Designing a minibinder against a bacterial major exported protein

This site on the bacterial major exported protein posed two chemical problems. A beta strand offered backbone groups in need of hydrogen-bond partners, while the sheet beside it mixed oily side chains with tyrosines, whose nonpolar rings end in polar hydroxyls. A binder had to cover that surface and compensate for the water it stripped from the polar groups.

Target sequence: MAGYMKFDGIDGECKDDKHKSWIDVLSFSQAVHQPGGGATGTARRRGDVILDDISVAKLLDKSSPKIAEAVCKGRVFPKVEIELTASYTDAGRVTYYRYELKNVLVTSYAISGATQSEDVPTEDFSLNFEEIKVTYTENDNAGKKKGNIEYSWKVEEGTT

Starting binder sequence: DNVVLKETEEAIKIQAENYINALKNPGASLSYKFDFEKDEITIQPVGDQKDLLKRLKELKKSQ

Computed backbone of the complex, before any changes:
Amino acid sequence: MAGYMKFDGIDGECKDDKHKSWIDVLSFSQAVHQPGGGATGTARRRGDVILDDISVAKLLDKSSPKIAEAVCKGRVFPKVEIELTASYTDAGRVTYYRYELKNVLVTSYAISGATQSEDVPTEDFSLNFEEIKVTYTENDNAGKKKGNIEYSWKVEEGTT
Amino acid sequence: DNVVLKETEEAIKIQAENYINALKNPGASLSYKFDFEKDEITIQPVGDQKDLLKRLKELKKSQ
């Protein structure tokens, strides 16, 4: 499986035919929390779901200075996309999971030195966003689309 | 209580369904990580999600 990321206005070094100039992603993670704090004996308290910033790891590439600058300047990206692809015998690489983030801030940025790890120079950053759209595309074994599951969520109303 | 799964279509479908469920329903929390170097998904159901945890463990055994 492979993951790719695109910031509006920033080119990476991805060579995949369908993701040329995207950013190759090593990993990403997130937590989704339901606010149940201050439990007083009900199964449901109140409040909106809290989506943590998405944490991303990538190798250093030509996008890195621009991402670091974006943190320093507080740049807001209108759109950031994350696409997950799978390989299918007949269809090649097919996108099956897509995140579309709107009004994105890069809220942290760190470079990890490779000399202390086994080998790979990496960088890590966090994405805060006002809105997320998630699309899962189900495919058969030949990579043909069977259907979509799609959901959009606006985080602004759930955060103070 | 993490479950580490191979990045199969079934594992990713379960993650996607439960991510969307967590967005829609109070009390459905989870943490997840996609690791494309290892071809692994880590999924941690949070709170009262014993049915999901059981499904993830069964999938783990079948891999």

The 63-residue binder laid its second strand and the following loop along target Leu26 to Val32, while its first helix crossed target Tyr97, Tyr136 and Tyr151. All structures and outcomes here came from a structure prediction model, and real binding may differ. Each round added mutations to the parent sequence, meaning the best design so far, and they were kept only if the result scored above it.

1. Changing binder Phe36 to Tyr made predicted affinity far lower. This loop residue sat among target Val25, Phe28 and Leu84, with its backbone hydrogen-bonded to target Leu26. Tyrosine kept the bond and most contacts, so the likely cost was putting a hydroxyl in a largely nonpolar pocket.

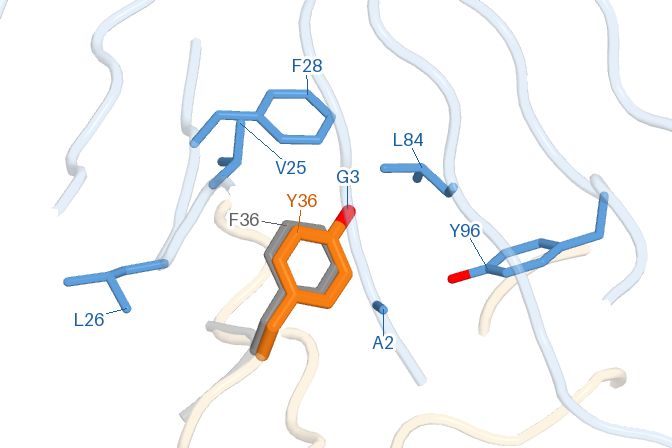
Binder Phe36 to Tyr, with the old side chain gray, the new one orange, and target residues including Val25, Phe28 and Leu84 blue. Throughout, dashed lines are the polar contacts of just the one model drawn; the text goes by what most predictions agree on, which may be fewer bonds.

2. Together, binder Glu9 to Pro and Ala16 to His scored above the parent sequence and were carried forward. Proline, near the start of the helix, exchanged a hydrogen bond to target Tyr88 for contact with target Tyr96 and a backbone hydrogen bond to target Tyr136. Histidine reached farther across the sheet than alanine, hydrogen-bonding to target Tyr97 and the backbone of target Ile149. Its polar ring seemed suited to this mixed surface, though either mutation could have supplied the gain.

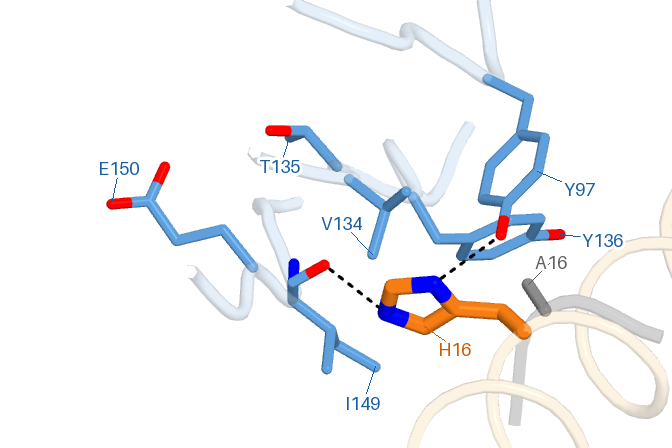
Binder Ala16 to His beside target Tyr97, Tyr136 and Ile149.

3. Predicted affinity was lower with binder His16 to Phe, Lys24 to Met and Phe36 to Met. Phenylalanine lacked histidine's ring nitrogens and lost the bond to target Ile149. Binder Met24 slipped off target Tyr151, and binder Met36 no longer reached target Phe28. Any of these losses could have mattered.

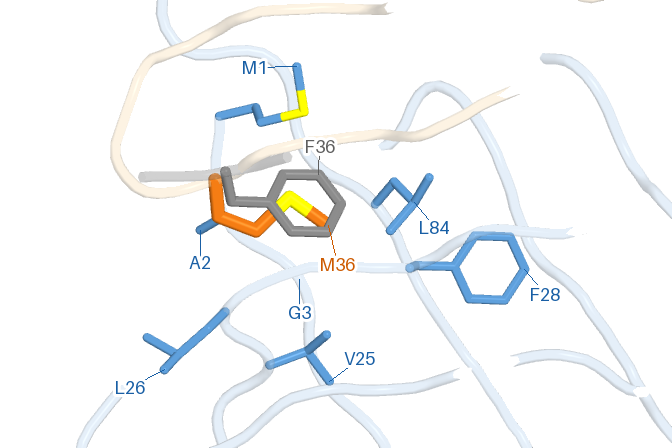
Binder Phe36 to Met among target Val25, Phe28 and Leu84.

4. A design combining binder His16 to Tyr, Leu23 to Val and Pro26 to Thr scored below the parent sequence. Tyrosine lost the bond to target Ile149, valine fell short of target Leu51, and threonine only grazed target Gln34, where proline had rested. Tyrosine's hydroxyl apparently could not stand in for histidine's nitrogens, although its effect was not isolated.

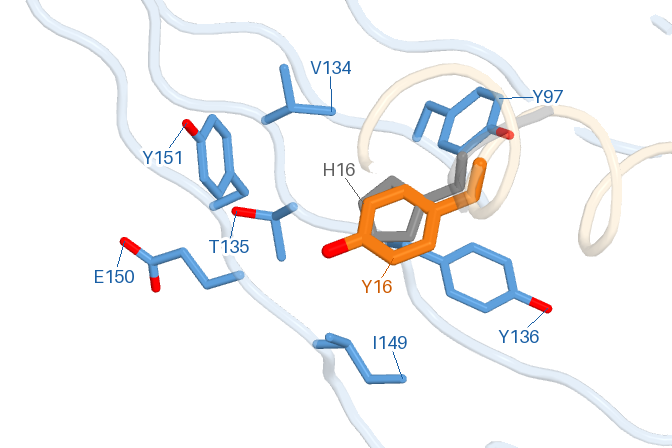
Binder His16 to Tyr near target Tyr97, Val134 and Ile149.

5. Binder Thr8 to Tyr gave a lower predicted affinity. Both side chains, in the loop before the helix, merely brushed target Met1 and Tyr96. The helix lost contact with target Ile132 and Thr135, but nothing at the mutated position explained the result.

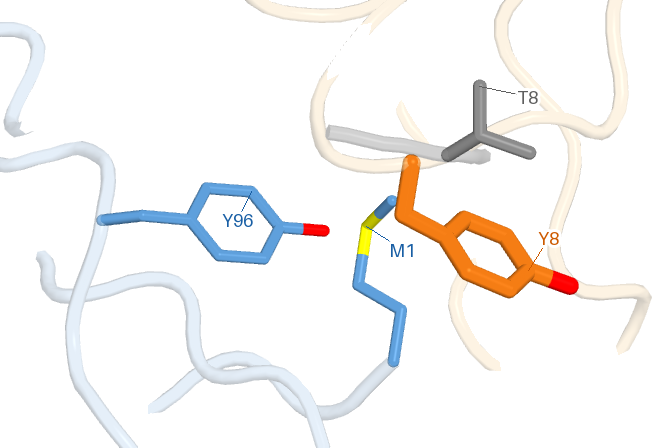
Binder Thr8 to Tyr with target Met1 and Tyr96.

6. The pairing of binder Lys13 to Arg and Phe36 to Tyr scored below the parent sequence. On the helix, arginine stayed against target Tyr136 but lost lysine's salt bridge to target Glu138, despite having the same charge. Tyrosine again brought a hydroxyl to the pocket by target Leu84, a probable contributor given the first round.

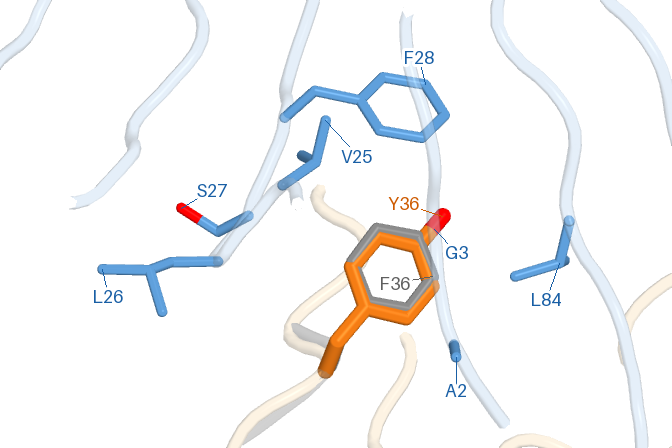
Binder Phe36 to Tyr among target Val25, Leu26, Phe28 and Leu84.

7. With binder Ser29 to Thr, Phe36 to Leu and Glu37 to Tyr, predicted affinity came out lower. Threonine, on the strand, dropped serine's hydrogen bond to the backbone of target Gln34. In the loop, leucine lost target Ser27 and Phe28, and tyrosine made less contact with target Leu26 than glutamate had. The pairing seemed to loosen at both ends.

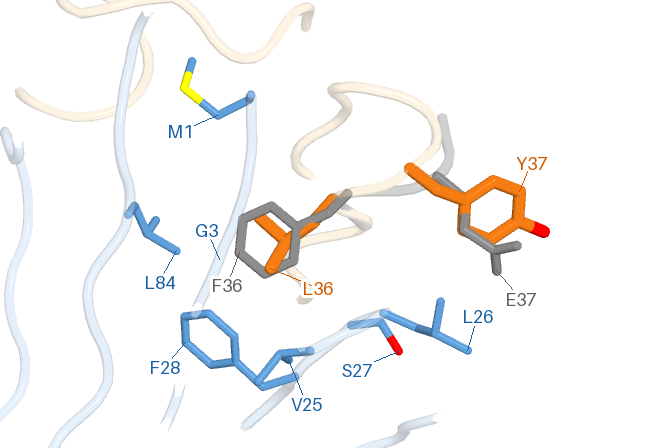
Binder Phe36 to Leu and Glu37 to Tyr beside target Leu26, Ser27 and Phe28.

8. Binder His16 to Lys and Leu23 to Tyr scored far below the parent sequence. Lysine touched only target Ile149 and made none of histidine's hydrogen bonds. Farther along the helix, tyrosine kept target Trp153 but traded target Leu51 and Tyr151 for Val49. A flexible, charged chain was probably a poor substitute for the ring, though both mutations may have hurt.

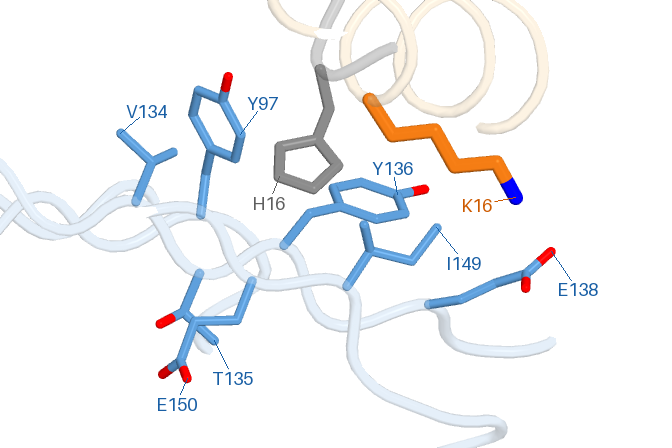
Binder His16 to Lys near target Tyr97, Tyr136 and Ile149.

9. Predicted affinity was about unchanged by binder Lys24 to Arg, Lys33 to Glu and Asp35 to Asn, so none was kept. Arginine still lay against target Tyr151, glutamate still met target Ser29, and asparagine remained at the fringe by target Leu26 and Ser27. None of the original residues had formed a salt bridge with the target, which may explain the tolerance.

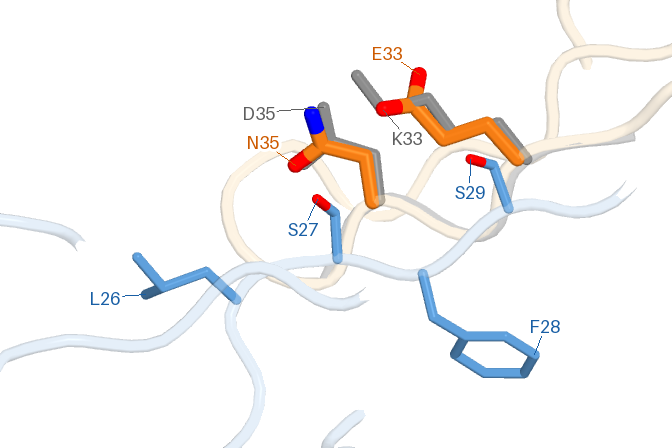
Binder Lys33 to Glu and Asp35 to Asn along target Leu26 to Ser29.

10. Mutating binder Ile12 to Gly and Tyr32 to Gln left predicted affinity far lower. Glycine gave up most of isoleucine's contact with target Met1, Tyr96, Tyr97 and Tyr136, and may also have destabilized the helix. Glutamine preserved the strand's hydrogen bonds to target Gln30 but lost target Phe28 and Tyr99. Both mutations thus withdrew from aromatic surface, a plausible reason for the drop.

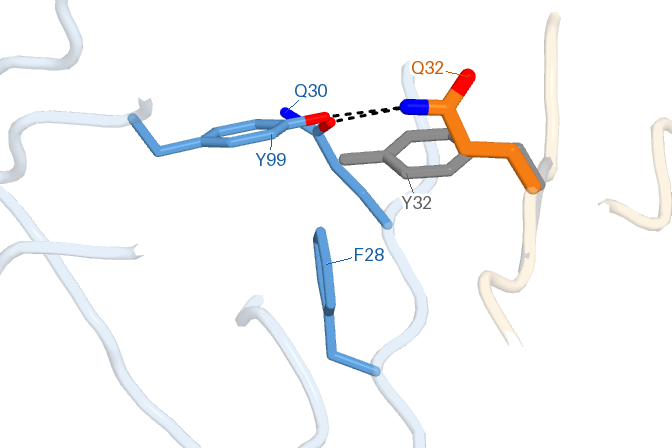
Binder Tyr32 to Gln with target Phe28, Gln30 and Tyr99.

11. The round with binder Tyr19 to Pro, Leu30 to Ile and Lys33 to Phe scored far below the parent sequence. Proline kept target Val32 but lost tyrosine's contacts with target Gln30, Ile132 and Val134. Lacking a backbone NH, it probably distorted the middle of the helix, and binder Ala22 and Leu23 lost contacts too. On the strand, isoleucine held the backbone bond to target Val32, while phenylalanine met target Ser27 instead of Ser29.

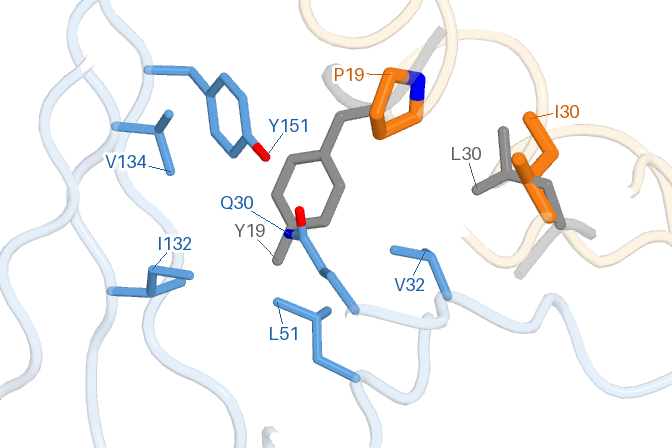
Binder Tyr19 to Pro and Leu30 to Ile near target Gln30, Val32 and Val134.

12. Binder Pro9 to Trp and Ile12 to Val lowered predicted affinity. Tryptophan reached target Tyr88 and Asn139 but gave up the backbone bond to target Tyr136, and the shorter valine lost target Met1. Binder Tyr19 also shed contacts, suggesting that the helix sat less well despite the large new ring.

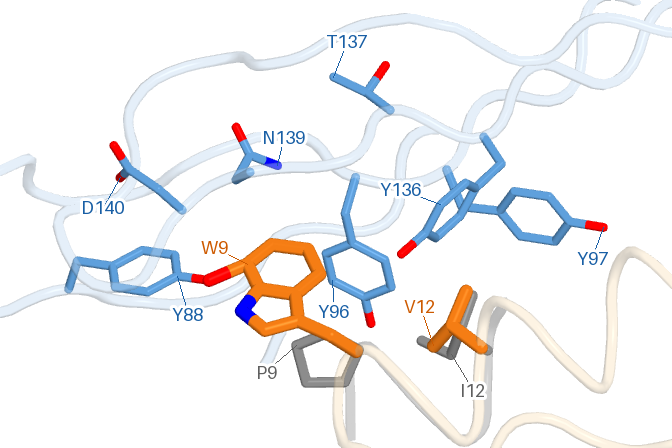
Binder Pro9 to Trp and Ile12 to Val beside target Tyr88, Tyr96 and Tyr136.

13. On its own, binder Leu23 to Val scored about level with the parent sequence and was not kept. Valine lost target Leu51 but stayed against target Tyr151 and Trp153, which apparently sufficed. This pointed to the other mutations as the likelier cause of the decline in round 4.

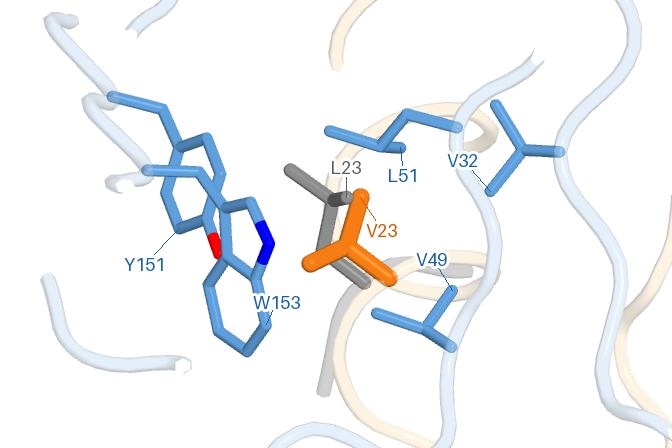
Binder Leu23 to Val with target Leu51, Tyr151 and Trp153.

14. Predicted affinity was higher for binder Ile12 to Thr, which joined the parent sequence. Threonine retained isoleucine's contacts with target Tyr96, Tyr97 and Tyr136 and added a hydrogen bond to target Tyr96, while binder Pro9 took over the contact with target Met1. A small branched side chain with both a methyl and a hydroxyl seemed to match the dual character of the tyrosines.

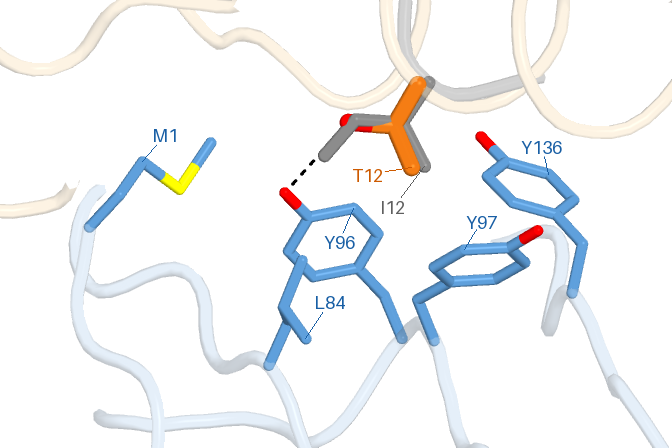
Binder Ile12 to Thr among target Tyr96, Tyr97 and Tyr136.

15. Binder Pro26 to Tyr scored below the new parent sequence. Proline had only skimmed target Gln34, whereas tyrosine lay against target Gln34, Arg45, Arg46 and Val49. Contacts with target Ala31, His33 and Val134 disappeared elsewhere, so proline's rigidity may have helped this loop position the helix and strand.

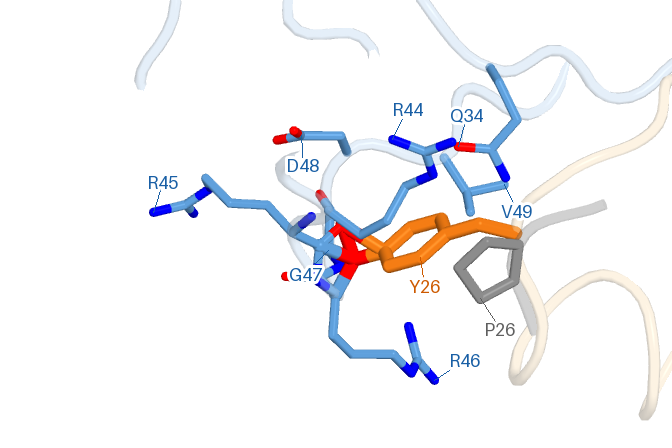
Binder Pro26 to Tyr near target Gln34, Arg45, Arg46 and Val49.

16. After binder Phe36 to Leu and Asp39 to Gly, predicted affinity hardly moved, and the parent sequence stood. Unlike in round 7, leucine reached target Phe28 as well as Val25 and Leu84. Glycine, on the third strand, lost aspartate's hydrogen bond to target Met1, while binder Glu37 gained a backbone bond to target Leu26. Leucine appeared adequate in this setting, though gains and losses may have cancelled.

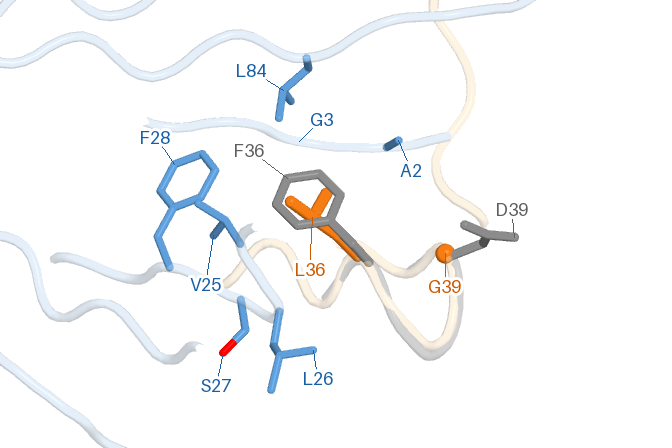
Binder Phe36 to Leu and Asp39 to Gly with target Val25, Leu26, Phe28 and Leu84.

17. Binder Lys33 to Arg scored about the same as the parent sequence and was set aside. Arginine kept the contact with target Ser29 and added a hydrogen bond to target Ser27. Such a bond may be worth little when water can satisfy both partners equally well.

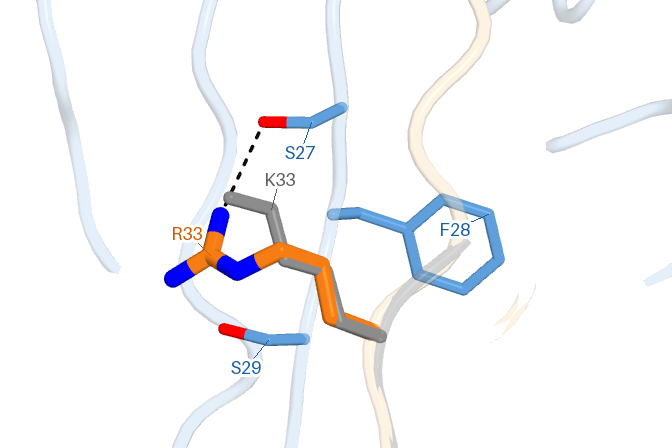
Binder Lys33 to Arg beside target Ser27, Phe28 and Ser29.

18. Binder Tyr19 to Val, Leu30 to Val and Asp48 to Asn gave a higher predicted affinity, and all were kept. Binder Val19 gave up tyrosine's contacts, including the hydrogen bond to target Gln30, and settled against target Tyr151. Binder Val30 maintained the backbone pairing with target Val32, and loop position 48 had no steady target contact before or after. Binder Gln15 gained a bond to target Tyr97 and binder His16 reached target Tyr151, so the helix may have seated better, but no single mutation could be credited.

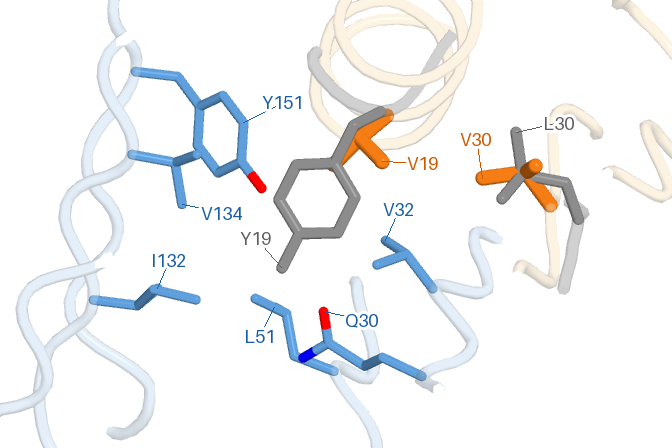
Binder Tyr19 to Val and Leu30 to Val near target Gln30, Val32 and Tyr151.

The design from round 18 was the best overall. It scored far above the start, and its interface was predicted with confidence. It carried Glu9 to Pro, Ile12 to Thr, Ala16 to His, Tyr19 to Val, Leu30 to Val and Asp48 to Asn.

Final binder sequence: DNVVLKETPEATKIQHENVINALKNPGASVSYKFDFEKDEITIQPVGNQKDLLKRLKELKKSQ

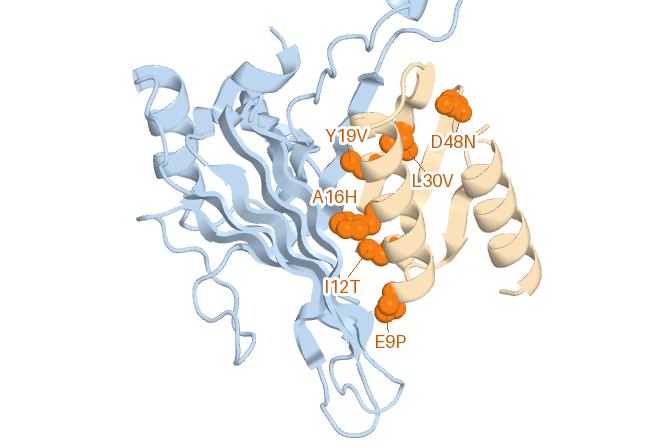
The whole final complex, with the target pale blue, the binder pale orange and side chains that differ from the start as orange spheres.

The predictions favored a binder that paired its backbone with the target strand from Leu26 to Gln34 and supported that pairing with aromatic side chains. Binder Tyr32 hydrogen-bonded to target Gln30 and Tyr99, while binder Phe34, which was never varied, and Phe36 covered target Phe28 and Leu84. Binder position 36 appeared to need a nonpolar side chain, with phenylalanine the safest and leucine tolerated in one combination. Charge at binder position 33 seemed to matter little.

On the binder's helix, the predictions favored compact residues that could both touch the target's tyrosines and hydrogen-bond to them: Thr12, which was tested alone, and Pro9 and His16, which arrived together. The best design also kept binder Lys13 paired with target Glu138, and set the modest aliphatic side chains of binder Val19 and Leu23 against target Tyr151. The changes to avoid on the binder were tyrosine at positions 8, 26 or 36 and, judging from combined mutations, glycine at 12, proline at 19, glutamine at 32 and replacement of His16. Extra bulk or an extra hydrogen bond did not by itself ensure higher predicted affinity.